# Mutating a nanobody against a Sphingomonas DUF6894 protein

The target is a DUF6894 domain-containing protein from an unclassified Sphingomonas, possibly just one domain of it: MGRYFFHLHDGRRLLEDYEGREFRSSEEAAAYAIVNARDVMSGEIRRGHLDLTWYILITEHSDDVVDQISFADAVVVRVPDRRT

The binder is a nanobody (VHH) that starts as: QVQLQESGGGLVMTGGSLRLSCAVSGRTLGIIAYAWFRQAPGKEREFVSGMEVYLGSTYSADSVKDRFTISRDKTKNTVYLQMNSLKPEDTAVYYCAATKEFDSGRGFRAEDFEYWGQGTQVTVSS

Predicted structure:
Amino acid sequence: MGRYFFHLHDGRRLLEDYEGREFRSSEEAAAYAIVNARDVMSGEIRRGHLDLTWYILITEHSDDVVDQISFADAVVVRVPDRRT
Amino acid sequence: QVQLQESGGGLVMTGGSLRLSCAVSGRTLGIIAYAWFRQAPGKEREFVSGMEVYLGSTYSADSVKDRFTISRDKTKNTVYLQMNSLKPEDTAVYYCAATKEFDSGRGFRAEDFEYWGQGTQVTVSS
């Protein structure tokens, strides 16, 4: 069990999580962060905005980053082939 | 709140190598980019090499591409600039810089960096 912190980088700066949340492992924290990233993206899409360069940093205690979850890795995106 | 201290400068002959170090202290969470800039006498400070910490990308100015490499030792909280094949035109004061706000689409501009070291002199003689 450990307390993990989920900081959102919004394409410009890191928005820090000061509260944190307890999980059994960093793998469980990463799974939660993937769901959280999709939730953020759904809100941004309703405003006509999607920026896959955003990411969530997961820290345990102080500044020690234990994982990072890219928004690009949290979804599958298909775009039309412009050449064909 | 973030402090940067450069070391490793000095006098070197043309064709030689140096490695600059930048010790980073203070609250480093949220630093998303590190960069090296340099300033020769009578010139503006110019970008040399930079990195995006969490995205892992590195960048170099065309004038130093393939000769200079930025790297970071997370354990030592230290940023490096490896400088190979040095030329007299590389003579400058070299500055380490960091920022917690960065947009890679605008490139590495000195005015976008919040934290600066005091600089280390590199002199390349013929």

Numbering runs sequentially along each chain, without an antibody scheme. Every structure here, like every gain, loss or neutral effect, is a computational estimate rather than a measurement.

The target's site combines strand residues, including His7, His9, Tyr55, Leu57 and Gln68, with loops bearing positive Arg12 and Arg13 and negative Glu16 and Asp63. The binder's CDR1 meets the histidines and the acidic pair, CDR2 lies against Tyr55 and Leu57, and CDR3 faces the arginines. Each trial is compared with the baseline, the best design so far.

Trial 1. Mutating the binder with Leu55Arg and Lys100Arg gives a design that ranks higher. Leu55 rests against target Tyr55; arginine keeps that contact and reaches target Thr53, hydrogen bonding to its side chain and backbone. Position 100 still only grazes the target, while binder Glu101 gains a salt bridge to target Arg13. The added polar contacts may help, though neither mutation is tested alone. Both enter the baseline.

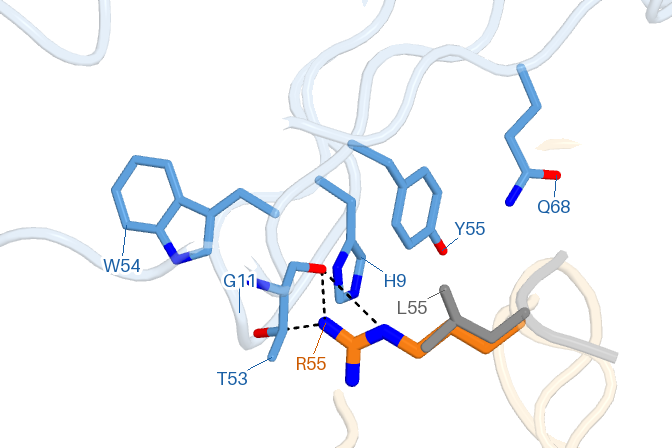
Leu55Arg near target Thr53 and Tyr55, with the old side chain gray, the new one orange and target residues blue. These views use one predicted model apiece and draw its polar contacts as dashes; the text goes by what most predictions agree on, which may be fewer bonds.

Trial 2. Glu101Arg with Phe102Val is predicted to be severely damaging. Glu101 forms salt bridges with target Arg12 and Arg13, and Phe102 shares a backbone hydrogen bond with Arg12. The variant cannot be placed reliably on the target, plausibly because it brings a positive charge to two arginines. The baseline stands.

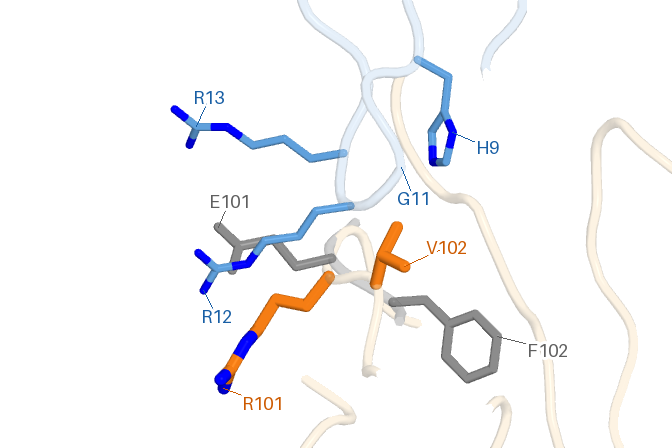
Glu101Arg and Phe102Val, overlaid on the baseline pose beside target Arg12 and Arg13.

Trial 3. The pair Tyr54Asp and Glu101Asp ranks far lower and is dropped. Tyr54 lies against target Tyr55 and Leu57, a largely nonpolar surface ill suited to aspartate. Asp101 keeps its charge but may be too short for the original salt bridges. No dependable complex emerges to distinguish these explanations.

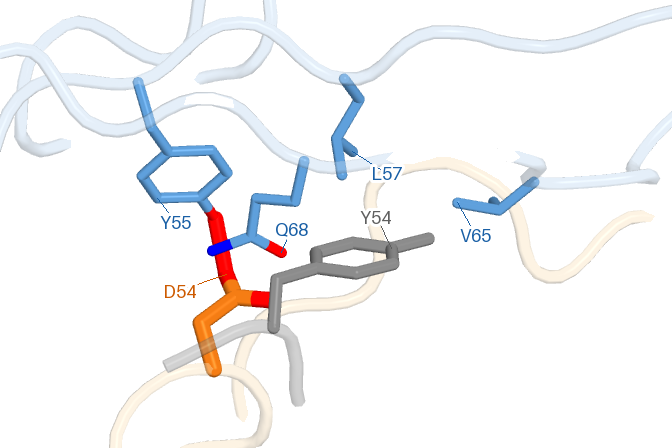
Tyr54Asp beside target Tyr55, Leu57 and Gln68.

Trial 4. With Leu29Asn and Phe102Glu, the design ranks much lower, and its placement is uncertain. Leu29 nestles against target His7 and Leu14, packing that polar asparagine probably cannot replace. A negative charge at binder position 102, next to target Arg12 in the baseline, does not rescue the pair. Neither is kept.

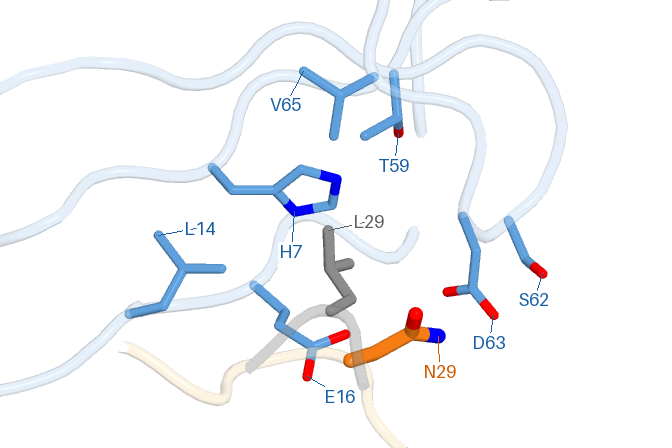
Leu29Asn, superimposed on the baseline pose near target His7 and Leu14.

Trial 5. Ile32Pro plus Phe102Tyr is predicted to be strongly damaging and is discarded. Ile32 packs against target His9, which proline only brushes. Position 102 loses its backbone bond to target Arg12, and binder Arg55 loses contacts with target Thr53 and Tyr55. Losses across all three loops suggest that the binder sits differently.

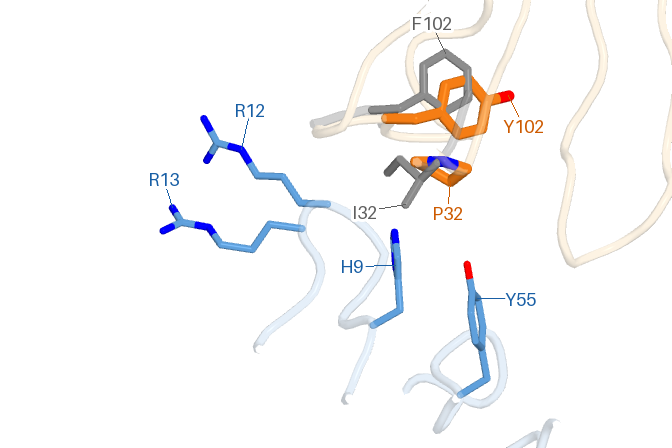
Ile32Pro and Phe102Tyr with target His9, Arg12 and Tyr55.

Trial 6. Combining Leu29Tyr and Phe102Trp ranks far below the baseline, which stays. No convincing binding arrangement is found. Tyrosine may be too bulky for leucine's place beside target His7 and Leu14, or tryptophan may disturb the backbone pairing with target Arg12.

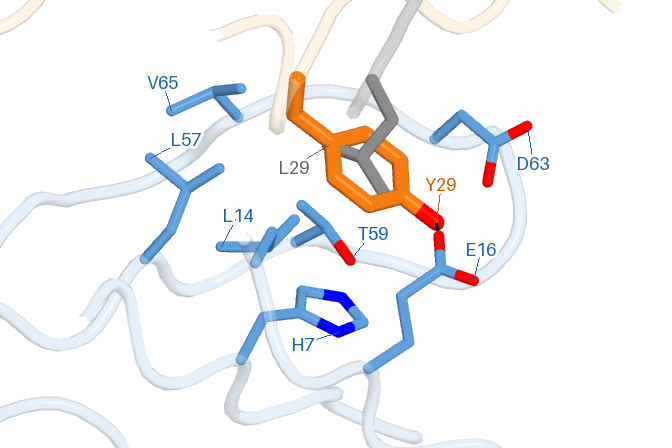
Leu29Tyr among target His7, Leu14 and Thr59.

Trial 7. Tyr54Val and Glu101Met together are predicted to be highly damaging, and both are rejected. Valine is hydrophobic but lacks the ring that covers target Tyr55 and Leu57, while methionine cannot form salt bridges with the target arginines. Either loss could explain why the variant has no trustworthy pose.

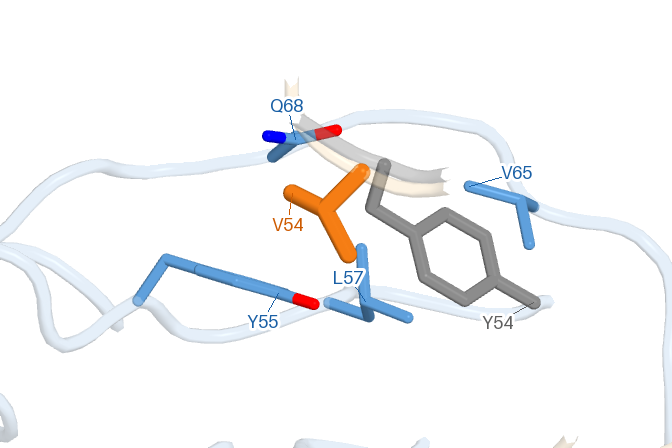
Tyr54Val, laid onto the baseline pose beside target Tyr55 and Leu57.

Trial 8. A variant carrying Tyr54Gly and Asp103Asn ranks much lower and is set aside. Its position on the target is unresolved. Binder Asp103 has no persistent contact to lose, so the likelier cause is glycine, which removes Tyr54's packing and can loosen the loop. An effect of Asn103 on CDR3 shape remains possible.

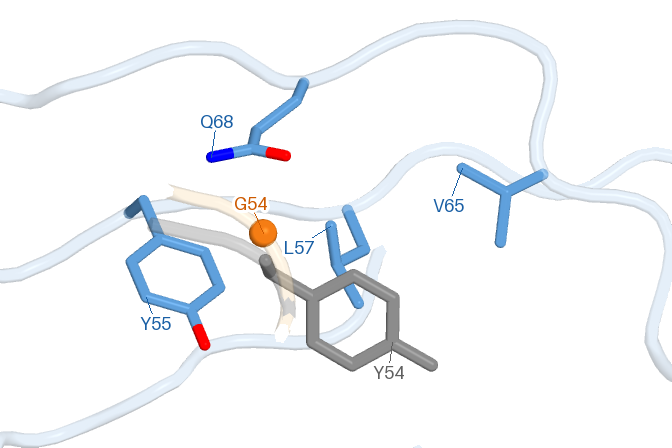
Tyr54Gly, overlaid on the baseline pose near target Tyr55, Leu57 and Gln68.

Trial 9. Leu29Lys with Glu101Gln also ranks far lower, leaving the baseline unchanged. Lysine brings charge to the spot where leucine meets target His7 and Leu14. Glutamine preserves glutamate's size but removes the charge that complements target Arg12 and Arg13. Without a reliable complex, both explanations remain inferences.

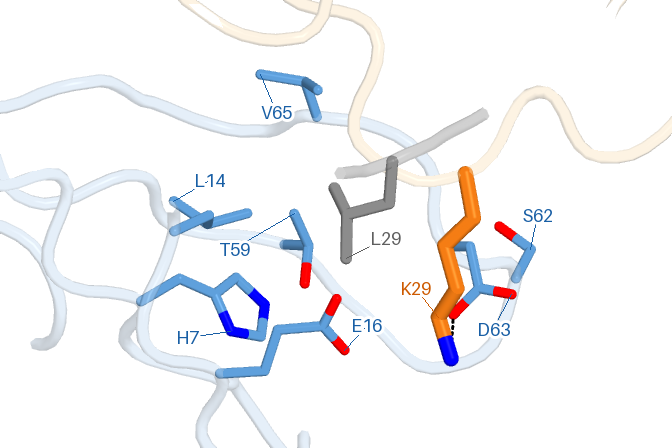
Leu29Lys near target His7, Leu14 and Asp63.

Trial 10. Gly30Glu and Arg100Tyr are predicted to be very damaging as a pair and are not retained. Both original residues only skim the target, so lost contacts do not explain the absence of a credible pose. One possibility is repulsion between the new glutamate and nearby target Glu16.

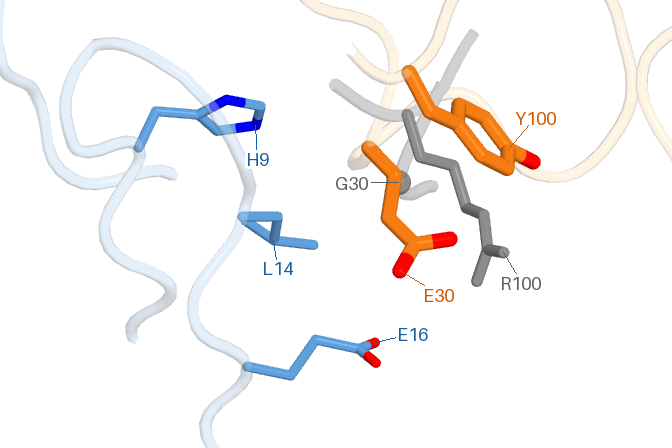
Gly30Glu and Arg100Tyr with target His9, Leu14 and Glu16.

Trial 11. Arg55Ser with Phe102Leu is predicted to be tolerated, ranking about level with the baseline. Serine gives up arginine's contacts with target Thr53 and Tyr55, and binder Ile32 loses its packing against target His9. Leu102 preserves the backbone bond to target Arg12, which evidently needs no aromatic ring. Either the lost contacts matter little here or leucine compensates. The baseline is retained.

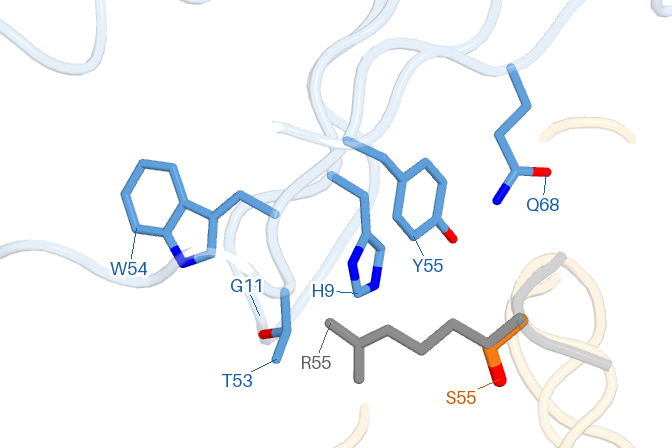
Arg55Ser beside target Thr53 and Tyr55.

Trial 12. The combination of Arg27His and Arg55Thr ranks lower and is dropped. Arg27 forms salt bridges with target Glu16 and Asp63, whereas histidine only packs against and hydrogen bonds to Glu16. Thr55 loses target Thr53 and scarcely reaches Tyr55. Since the previous trial tolerates a small residue at 55, the missing salt bridges seem the likelier cause.

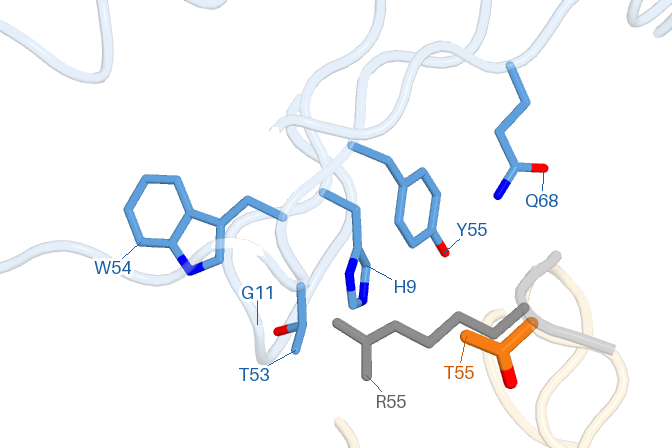
Arg55Thr beside target Thr53 and Tyr55.

Trial 13. Gly30Met with Glu114Asp is predicted to be advantageous. Where glycine hardly meets target Leu14, methionine lies against both Leu14 and Glu16, and binder Leu29 trades target Leu14 for Thr59. Binder position 114 has no lasting contact before or after. The gain therefore plausibly comes from a flexible, uncharged side chain filling unused space, although the mutations are not separated. Both join the baseline.

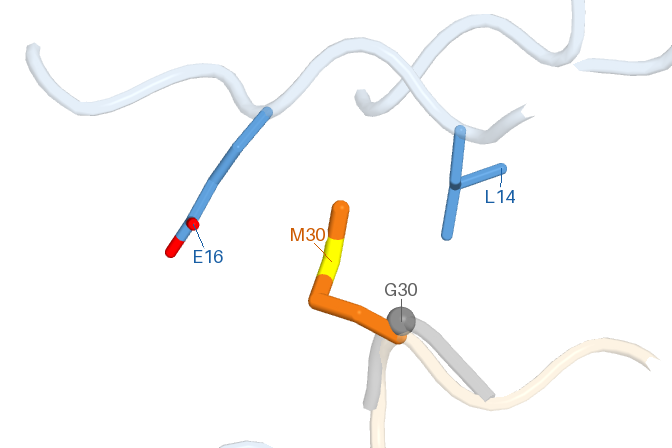
Gly30Met with target Leu14 and Glu16.

Trial 14. Adding Ile32Asn and Arg106Lys makes the design rank far lower. Asn32 replaces packing against target His9 with a hydrogen bond, which may not repay the cost of shedding water. Binder position 106, without a stable contact in the baseline, now puts positive charge near target Arg12. Binder Leu29 also returns from target Thr59 to Leu14. Either mutation could be responsible, and neither is kept.

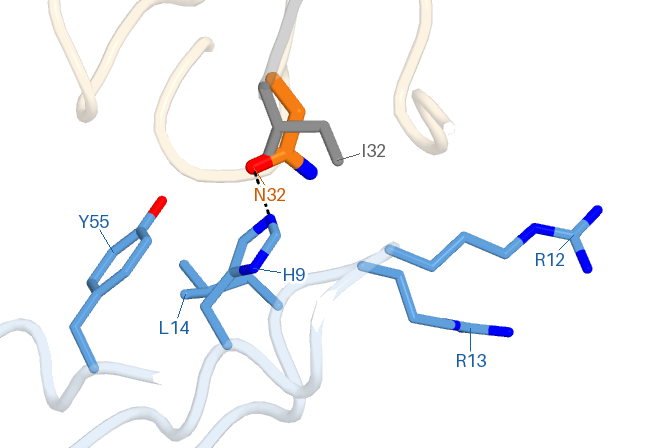
Ile32Asn near target His9, Arg12 and Leu14.

Trial 15. With Val53Pro and Ser57Thr, the design ranks higher and becomes the baseline. Neither position touches the target consistently before or after, so contacts do not explain the gain. Proline and threonine restrict backbone motion and might steady CDR2 around binder Tyr54 and Arg55.

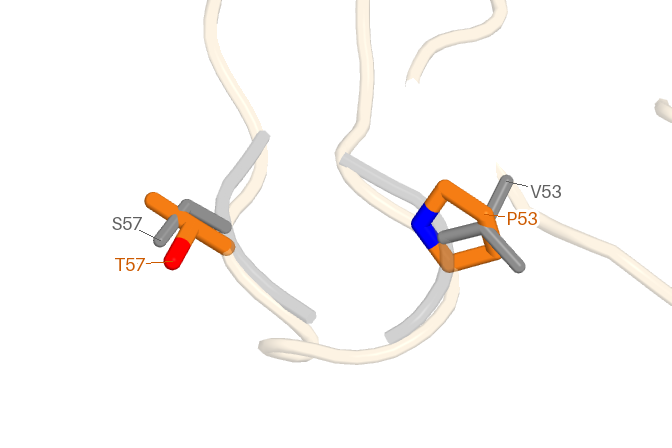
Val53Pro and Ser57Thr, with no target residue close enough to draw.

Trial 16. Arg55Tyr plus Phe102Ile is predicted to be severely damaging, so the baseline holds. The variant finds no well-defined pose. Tyrosine may fit poorly where arginine bonds to target Thr53, or isoleucine, branched near the backbone like valine, may disturb the pairing with target Arg12.

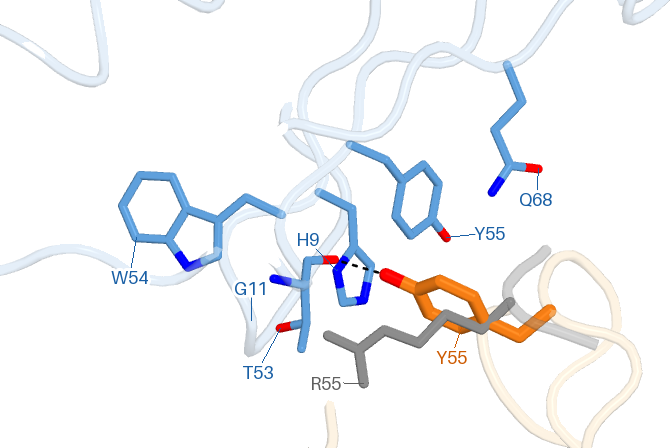
Arg55Tyr near target Thr53, Trp54 and Tyr55.

The best design ranks far higher than the start and has a confidently predicted interface. It carries Gly30Met, Val53Pro, Leu55Arg, Ser57Thr, Lys100Arg and Glu114Asp: QVQLQESGGGLVMTGGSLRLSCAVSGRTLMIIAYAWFRQAPGKEREFVSGMEPYRGTTYSADSVKDRFTISRDKTKNTVYLQMNSLKPEDTAVYYCAATREFDSGRGFRAEDFDYWGQGTQVTVSS

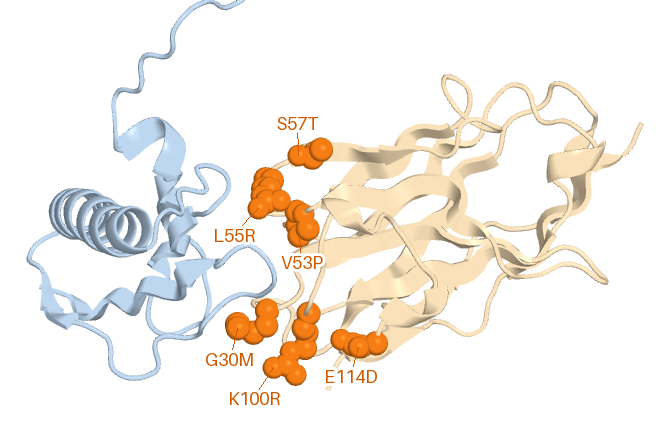
The final complex, with the target pale blue, the binder pale orange and side chains that differ from the start as orange spheres.

Against this target, the predictions favor well-fitted packing flanked by complementary charges, although paired mutations make each single-position preference an inference. Binder Arg27 supplies positive charge to target Glu16 and Asp63, and binder Glu101 supplies negative charge to target Arg12 and Arg13. CDR1 does best with nonpolar side chains: Leu29 against target His7 and Thr59, Met30 against Leu14 and Glu16, and Ile32 against His9. In CDR2, aromatic Tyr54 covers target Tyr55 and Leu57, perhaps supported by binder Pro53 and Thr57. Binder Arg55 adds hydrogen bonds to target Thr53 but appears replaceable. At binder position 102, phenylalanine or leucine maintains the backbone bond to target Arg12.

The predictions disfavor binders that weaken the charge at 27, replace glutamate at 101, lose the ring at 54, or put polar or aromatic residues at 29. Glutamate at 30, proline or asparagine at 32, and valine, isoleucine, glutamate or larger rings at 102 likewise appear only in designs that rank far lower.